# Designing a minibinder against an SH3b domain-containing protein

The binder covers a surface made mostly of loops, where exposed aromatic rings and a proline lie among lysines and small polar side chains. This surface belongs to an SH3b domain-containing protein from Phyllobacteriaceae, and the 63-residue minibinder meets it with two helices. All complexes described here are computed models, so the binding outcomes are predictions rather than measurements.

Target sequence, possibly a single domain of the protein: MMNFHINTAAALAVVASTVLAFTGQSHATAFAAWQVAGVPFGDTLNVRKYPSGTSQKQAAYPNGTILQMTGKCTGGLNLLEIAGQPHWKQKQAIRYQWCQVWHDPAQNGGFVSGWVYGKYLTPY

Starting binder: PSIEDIIDFIQAAIDIIQQMIDIIKELKGGDPKDEEYKDLVNRLKGLGDSLIEMIEEFLELLQ

Folding the sequences together gives this model.
């Protein structure tokens, strides 16, 4: 009787610990690292609210910037699914697509998603 | 979604559709063997893919 109650309390503690571990990991989702490249001299790559060249700009980043990609691109593409291909094939696959980034445009720890044009991305 | 979110969505969608119309007009009378023609076809497809993604994301906001 008493050992059954102790075992029940131990099971609840294990479940709570597991939930806390998953909660902590939800903020550290693995992202593909890609680099801004091929933007014209003196210009920047805009990050947009929608995958459209005229939608609201969230930020702009120069060539060389390393971006945290969520992996999602337009056209049903997933960067993790193509990651085994040579870099030139990965670039070709997203050239005419928009890809989603995870970034902090206000530099206040408030990360948001946005879209960049794939033509200006290269695998890092 | 806010009224601003709806306006932003509609404006972006209209801009994509207008770009698609402009590309379709350029493709008429073009030569399919030209690299510029092939580039326009790929850009048109990419615009369509962007529009689909926007619609899917907006529908999720309405839930």
């Amino acid at each position: 009787m008493m050992n059954f109650h102790i075992n029940t309390a131990a099971a609840l503690a294990v479940v709570a610990s597991t939930v806390l571990a998953f909660t902590g990991q939800s903020h550290a989702t693995a992202f593909a690292a890609w680099q801004v490249a091929g933007v014209p001299f003196g210009d920047t790559l805009n990050v947009r609210k929608y995958p459209s060249g005229t939608s609201q700009k969230q930020a702009a980043y120069p060539n060389g910037t390393i971006l945290q990609m969520t992996g999602k691109c337009t056209g049903g593409l997933n960067l993790l699914e193509i990651a085994g291909q040579p870099h030139w094939k990965q670039k070709q696959a997203i050239r005419y697509q928009w890809c989603q980034v995870w970034h902090d445009p206000a530099q206040n720890g408030g990360f948001v998603s946005g879209w960049v044009y794939g033509k200006y991305l290269t695998p890092y | 979604p806010s009224i601003e979110d709806i306006i932003d969505f509609i404006q972006a969608a209209i801009d994509i559709i207008q770009q698609m119309i402009d590309i379709i007009k350029e493709l008429k009378g073009g030569d399919p063997k030209d690299e510029e023609y092939k580039d326009l076809v790929n850009r048109l497809k990419g615009l369509g893919d962007s529009l689909i993604e926007m619609i899917e994301e907006f529908l999720e906001l309405l839930q």

Initially, binder helix 1 follows the target loop from Lys49 to Thr54, while helix 2 spans target Tyr96, Thr74, Pro51 and Trp115. Each variant makes one or two swaps in the template, meaning the best binder so far.

## 1. D15N

Swapping Asp15 for asparagine in helix 1 leaves predicted binding about the same. Asn15 still rests against target Thr54 but loses the hydrogen bond to it. Elsewhere, binder Glu57 gains a hydrogen bond to target Trp115, and binder Ala12 leaves target Tyr50. These changes may offset each other, and the template stays.

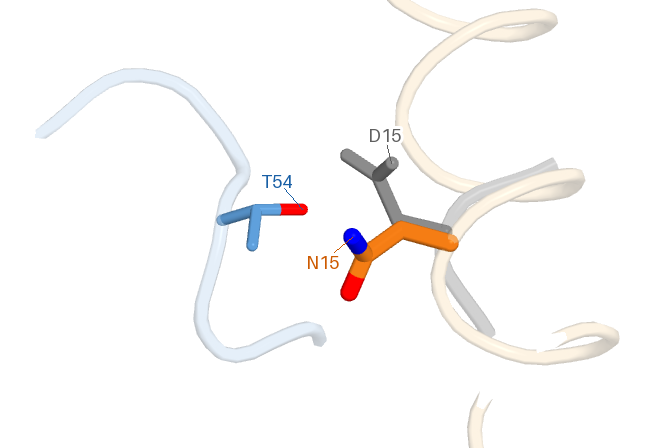
D15N beside target Thr54, with the old side chain in gray, the new one in orange and the target in blue. In every panel, a dashed line is a polar contact in that particular model; the text goes by what most predictions agree on, which may be fewer bonds.

## 2. E53D

With E53D in helix 2, the design is predicted to bind far worse. Binder Glu53 lies against target Pro51, Thr74 and Trp115 and forms a salt bridge with Lys72, whereas the variant cannot be placed reliably. Aspartate keeps the charge but is one carbon shorter, which suggests that reach matters here.

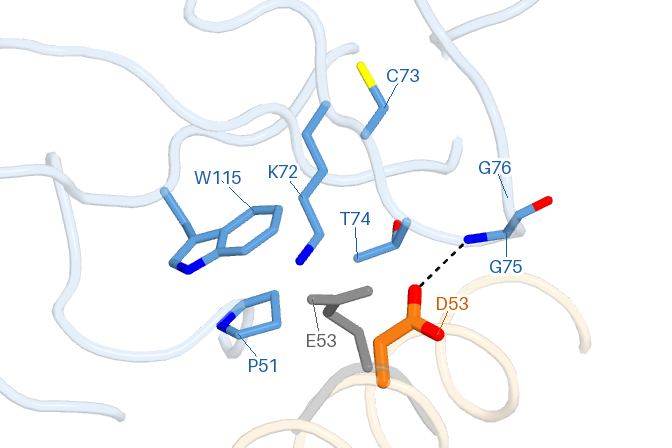
E53D among target residues including Pro51, Lys72, Thr74 and Trp115.

## 3. R43V and E53G

This pair of helix 2 swaps is predicted to bind far worse and yields no dependable model of the complex. Valine shortens the side chain that lies on target Tyr96, and glycine removes the one that reaches target Lys72. Glycine may also weaken the helix, but the effects cannot be separated.

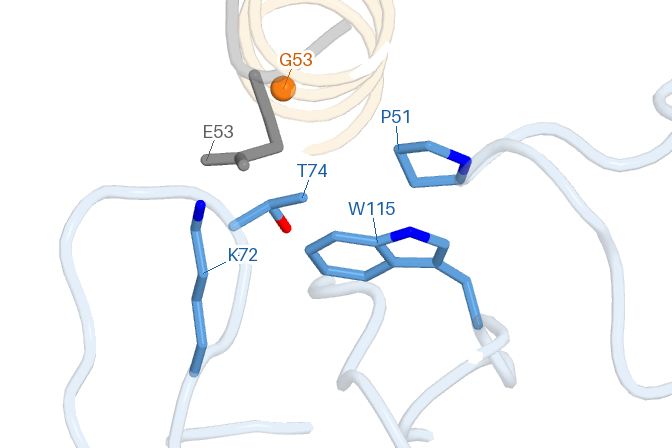
E53G with target Pro51, Lys72, Thr74 and Trp115.

## 4. S50A

The S50A variant, altered in helix 2, is predicted to bind better and becomes the template. Ala50 keeps the serine's contact with target Pro51 while giving up its hydrogen bond to that residue's backbone. Binder Glu57 gains a salt bridge to target Lys72, and binder Glu53 loses contact with the proline. A small, nonpolar, helix-favoring residue plausibly suits this spot better than a hydroxyl.

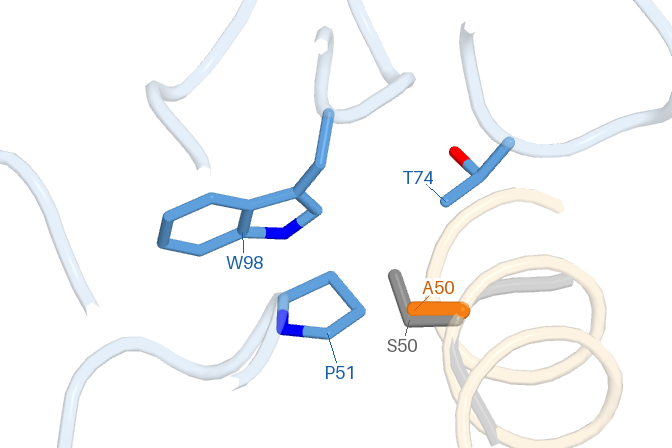
S50A near target Pro51, Thr74 and Trp98.

## 5. R43W

Tryptophan in place of Arg43 on helix 2 makes predicted binding worse. Both side chains lie against target Tyr96, so the contacts do not explain the decline. The template keeps its arginine.

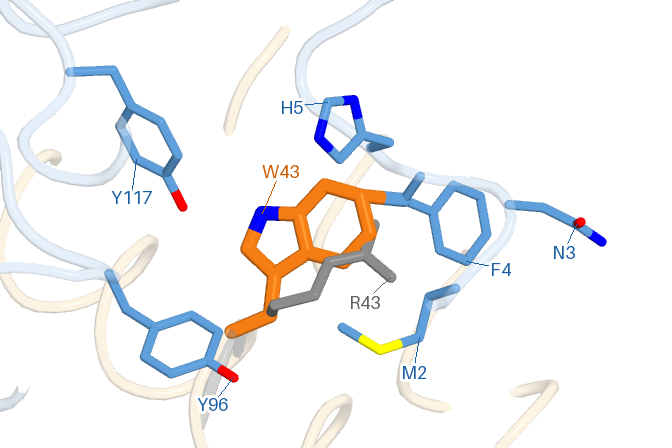
R43W with target residues including Phe4, Tyr96 and Tyr117, the old binder overlaid on the new pose.

## 6. D15T

Predicted binding is essentially unchanged by D15T, and the swap is not kept. Threonine preserves both the packing and the hydrogen bond with target Thr54. Nearby in helix 1, Asp8 trades target Lys49 for Gln56, and Ala12 trades target Tyr50 for Ser52. Binder Glu57 also loses its salt bridge. Position 15 appears tolerant of small polar residues.

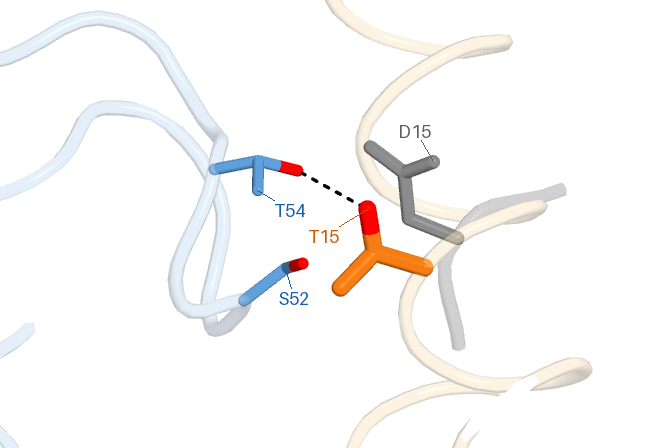
D15T alongside target Ser52 and Thr54.

## 7. D49N

The helix 2 swap D49N gives a design predicted to bind worse. Like aspartate, Asn49 touches target Thr74 and Gly75 and hydrogen-bonds to Gln97, but it no longer packs against that glutamine. The lost packing or the lost charge may be responsible.

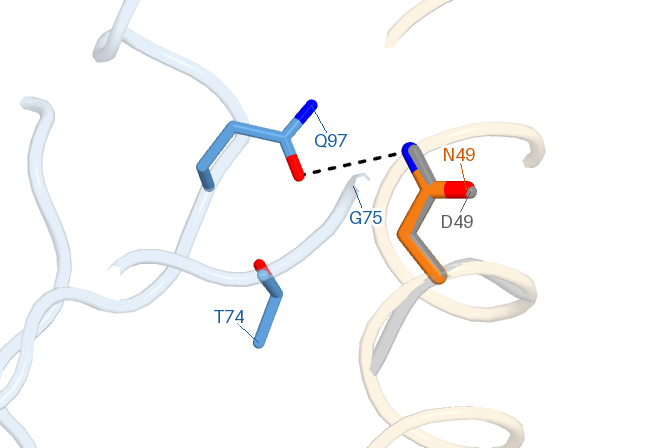
D49N facing target Thr74, Gly75 and Gln97.

## 8. R43L and D49N

When R43L accompanies D49N, the variant is predicted to bind far worse. Its position on the target is uncertain, so the former contacts with target Tyr96 and Gln97 cannot be followed. Because D49N alone costs less on the same template, leucine at binder position 43 probably adds to the damage.

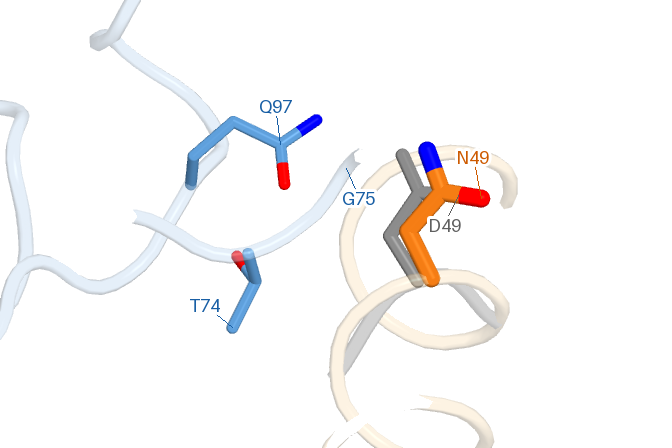
D49N with target Thr74, Gly75 and Gln97, the variant overlaid on the template's pose.

## 9. M54W

Far worse binding is predicted for M54W in helix 2. Binder Met54 fits against target Tyr50 and Pro51, but with tryptophan no trustworthy arrangement emerges. A large, rigid ring may not fit where flexible methionine does, and the template still carries only S50A.

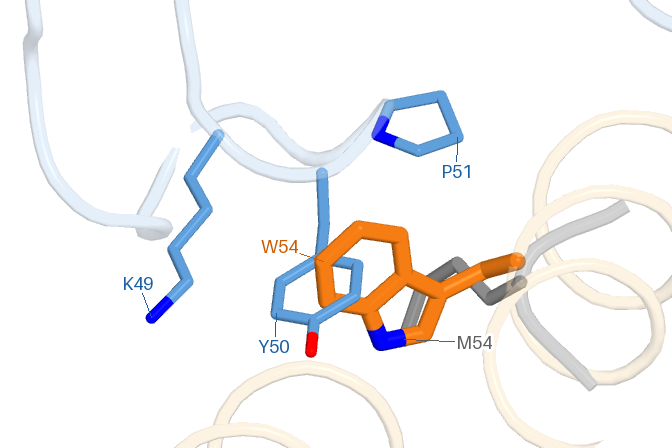
M54W by target Lys49, Tyr50 and Pro51, with the variant placed in the template's pose.

## 10. N42F and E57M

Together, these helix 2 swaps are predicted to improve binding, and both enter the template. Binder Asn42 touches target Tyr96, whereas Phe42 covers Arg95 as well. Binder Met57 gives up the glutamate's salt bridge with target Lys72, keeps Trp115 and adds Tyr50.

Elsewhere, binder Asp39 gains a salt bridge to target Arg95, and binder Glu53 regains target Pro51, while helix 1 loses interactions with target Lys49, Tyr50 and Thr54. More nonpolar cover for the target's aromatic rings is a plausible benefit, though neither swap can be credited individually.

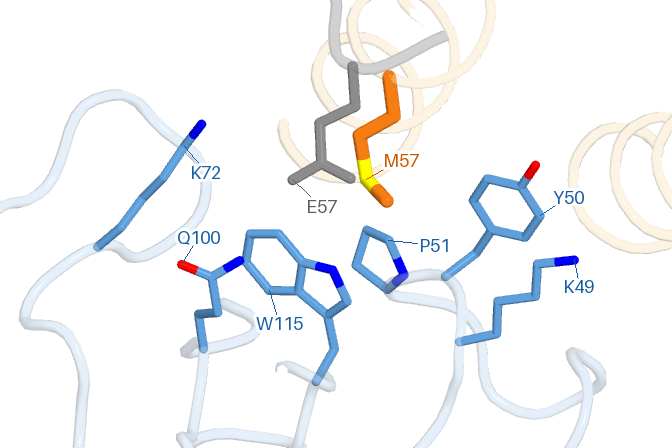
E57M amid target residues including Tyr50, Lys72 and Trp115.

## 11. R43K and E53I

The variant combining R43K and E53I is predicted to bind worse. Binder Lys43 maintains contact with target Tyr96. Binder Ile53 retains target Thr74 and Trp115 but loses Pro51 and the salt bridge to Lys72, and binder Asp49 separates from target Gln97. New helix 1 hydrogen bonds to target Thr54 and Ser55 apparently do not compensate.

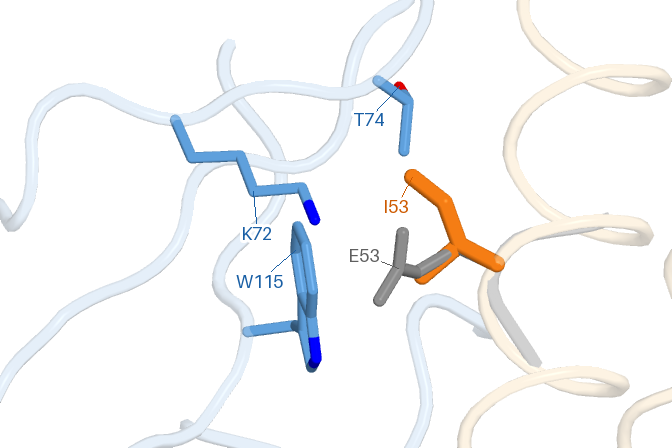
E53I with target Lys72, Thr74 and Trp115, the old binder superimposed on the new pose.

## 12. F42E and M54Y

Predicted binding becomes far worse with F42E and M54Y. Binder Glu42 keeps target Tyr96 but loses Arg95, despite their opposite charges. Binder Tyr54 keeps target Tyr50 but loses Pro51. Either reduction in helix 2 packing could contribute.

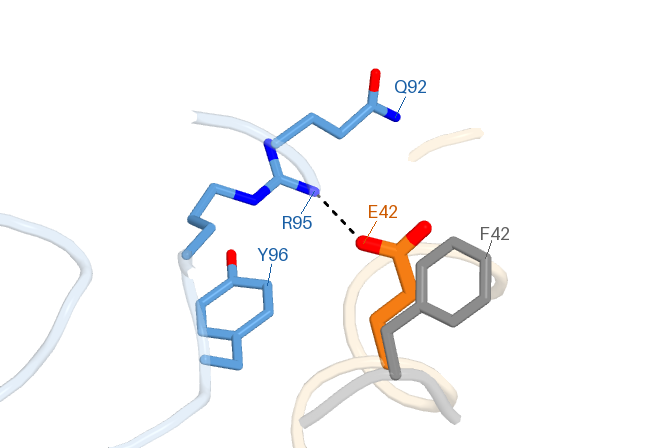
F42E next to target Gln92, Arg95 and Tyr96.

## 13. A12S

With A12S in helix 1, the design is predicted to bind better, and it becomes the template. Binder Ala12 only grazes target Ser52, Thr54 and Ser55, whereas the new hydroxyl hydrogen-bonds to Ser52. Binder Asp8 also gains a hydrogen bond to target Ser55 and contact with Gln56. Serine may help seat the helix along this polar loop.

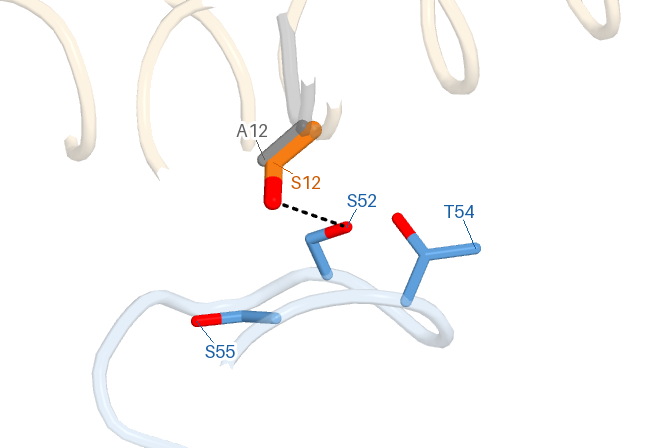
A12S opposite target Ser52, Thr54 and Ser55.

## 14. E53I

On its own, E53I produces a variant predicted to bind far worse. Isoleucine touches target Lys72, Thr74 and Trp115, but loses Pro51 and cannot form the salt bridge. Binder Asp49 again leaves target Gln97, and new contacts with target Ser52, Thr74 and Gly75 seem a poor substitute. The drop exceeds that of variant 11, but the templates differ, so R43K cannot be assumed to soften it.

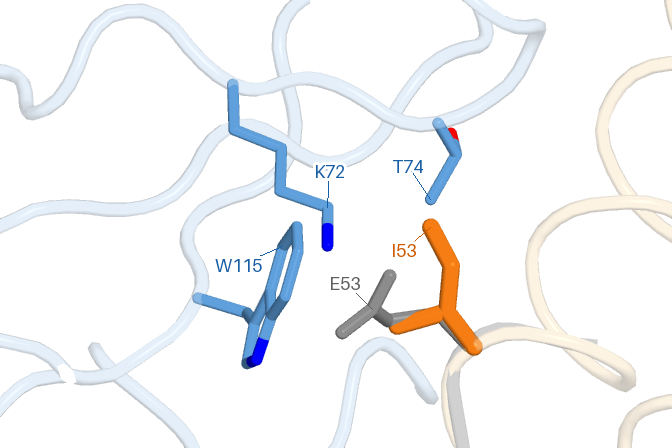
E53I beside target Lys72, Thr74 and Trp115, with the old binder aligned to the new pose.

## 15. S12A and F42R

Worse binding is predicted when S12A is paired with F42R. Binder Ala12 loses the hydrogen bond to target Ser52, and binder Asp8 lets go of target Tyr50 and Ser55. Binder Arg42 touches target Tyr96 but not Arg95. Undoing A12S probably contributes, while the arginine's share is unclear.

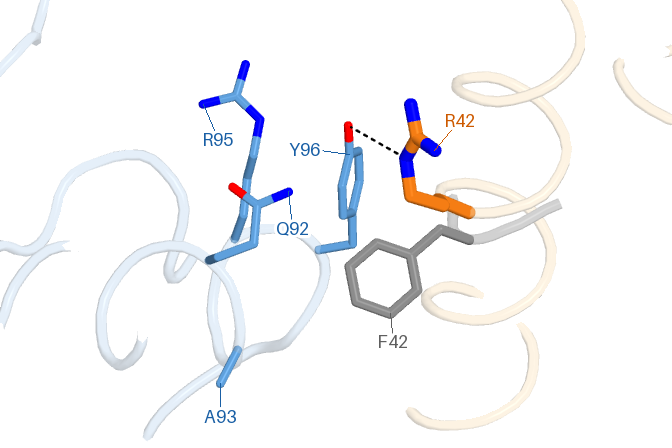
F42R near target Gln92, Ala93, Arg95 and Tyr96.

## 16. D8Q

The D8Q variant, changed in helix 1, is predicted to bind worse. Gln8 still touches target Gln56 and hydrogen-bonds to its backbone, but lacks the aspartate's contacts with target Tyr50 and Ser55. Binder Phe9 also leaves that tyrosine. The shorter, charged aspartate seems to fit this loop more closely and is retained.

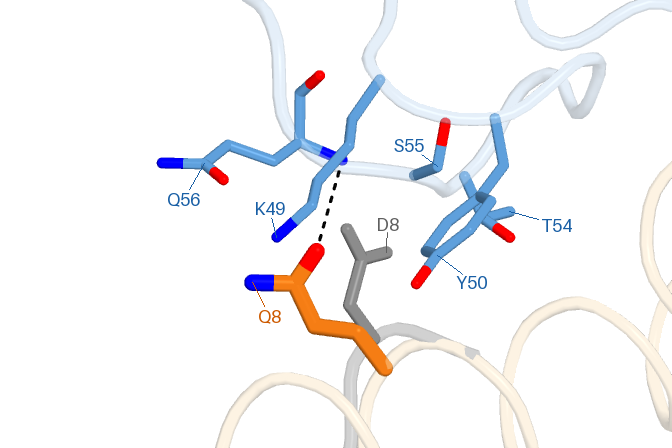
D8Q with target Lys49, Tyr50, Thr54, Ser55 and Gln56.

## The resulting design

The best design is variant 13, which carries A12S, N42F, S50A and E57M. It is predicted to bind far better than the starting binder, and its interface is modeled with confidence.

Final binder: PSIEDIIDFIQSAIDIIQQMIDIIKELKGGDPKDEEYKDLVFRLKGLGDALIEMIEMFLELLQ

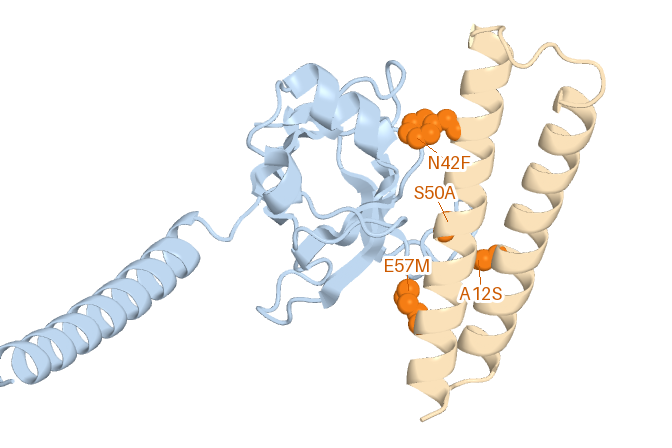
The whole complex, with the target in pale blue, the binder in pale orange and the A12S, N42F, S50A and E57M side chains as orange spheres.

## What this target wants from a binder

On helix 2, the predictions favor acidic residues set among nonpolar ones. Binder Glu53 supplies the length and charge to pair with target Lys72, while binder Asp49 engages target Gln97 and binder Asp39 meets target Arg95. Small Ala50 and flexible Met54 on the binder cover target Pro51. Binder Phe42 and Met57, favored as a pair, lie against the target's aromatic rings, and arginine remains the preferred choice at position 43.

On helix 1, the models favor short polar side chains, with Asp5, Asp8 and Ser12 meeting target Lys49, Ser55 and Ser52, respectively. Binder Phe9 adds packing against target Tyr50, and position 15 accepts aspartate, asparagine or threonine.

The predictions argue against shortening Glu53 or making it nonpolar, replacing Asp8 or Asp49 with an amide, and putting bulky rings at binder positions 43 or 54.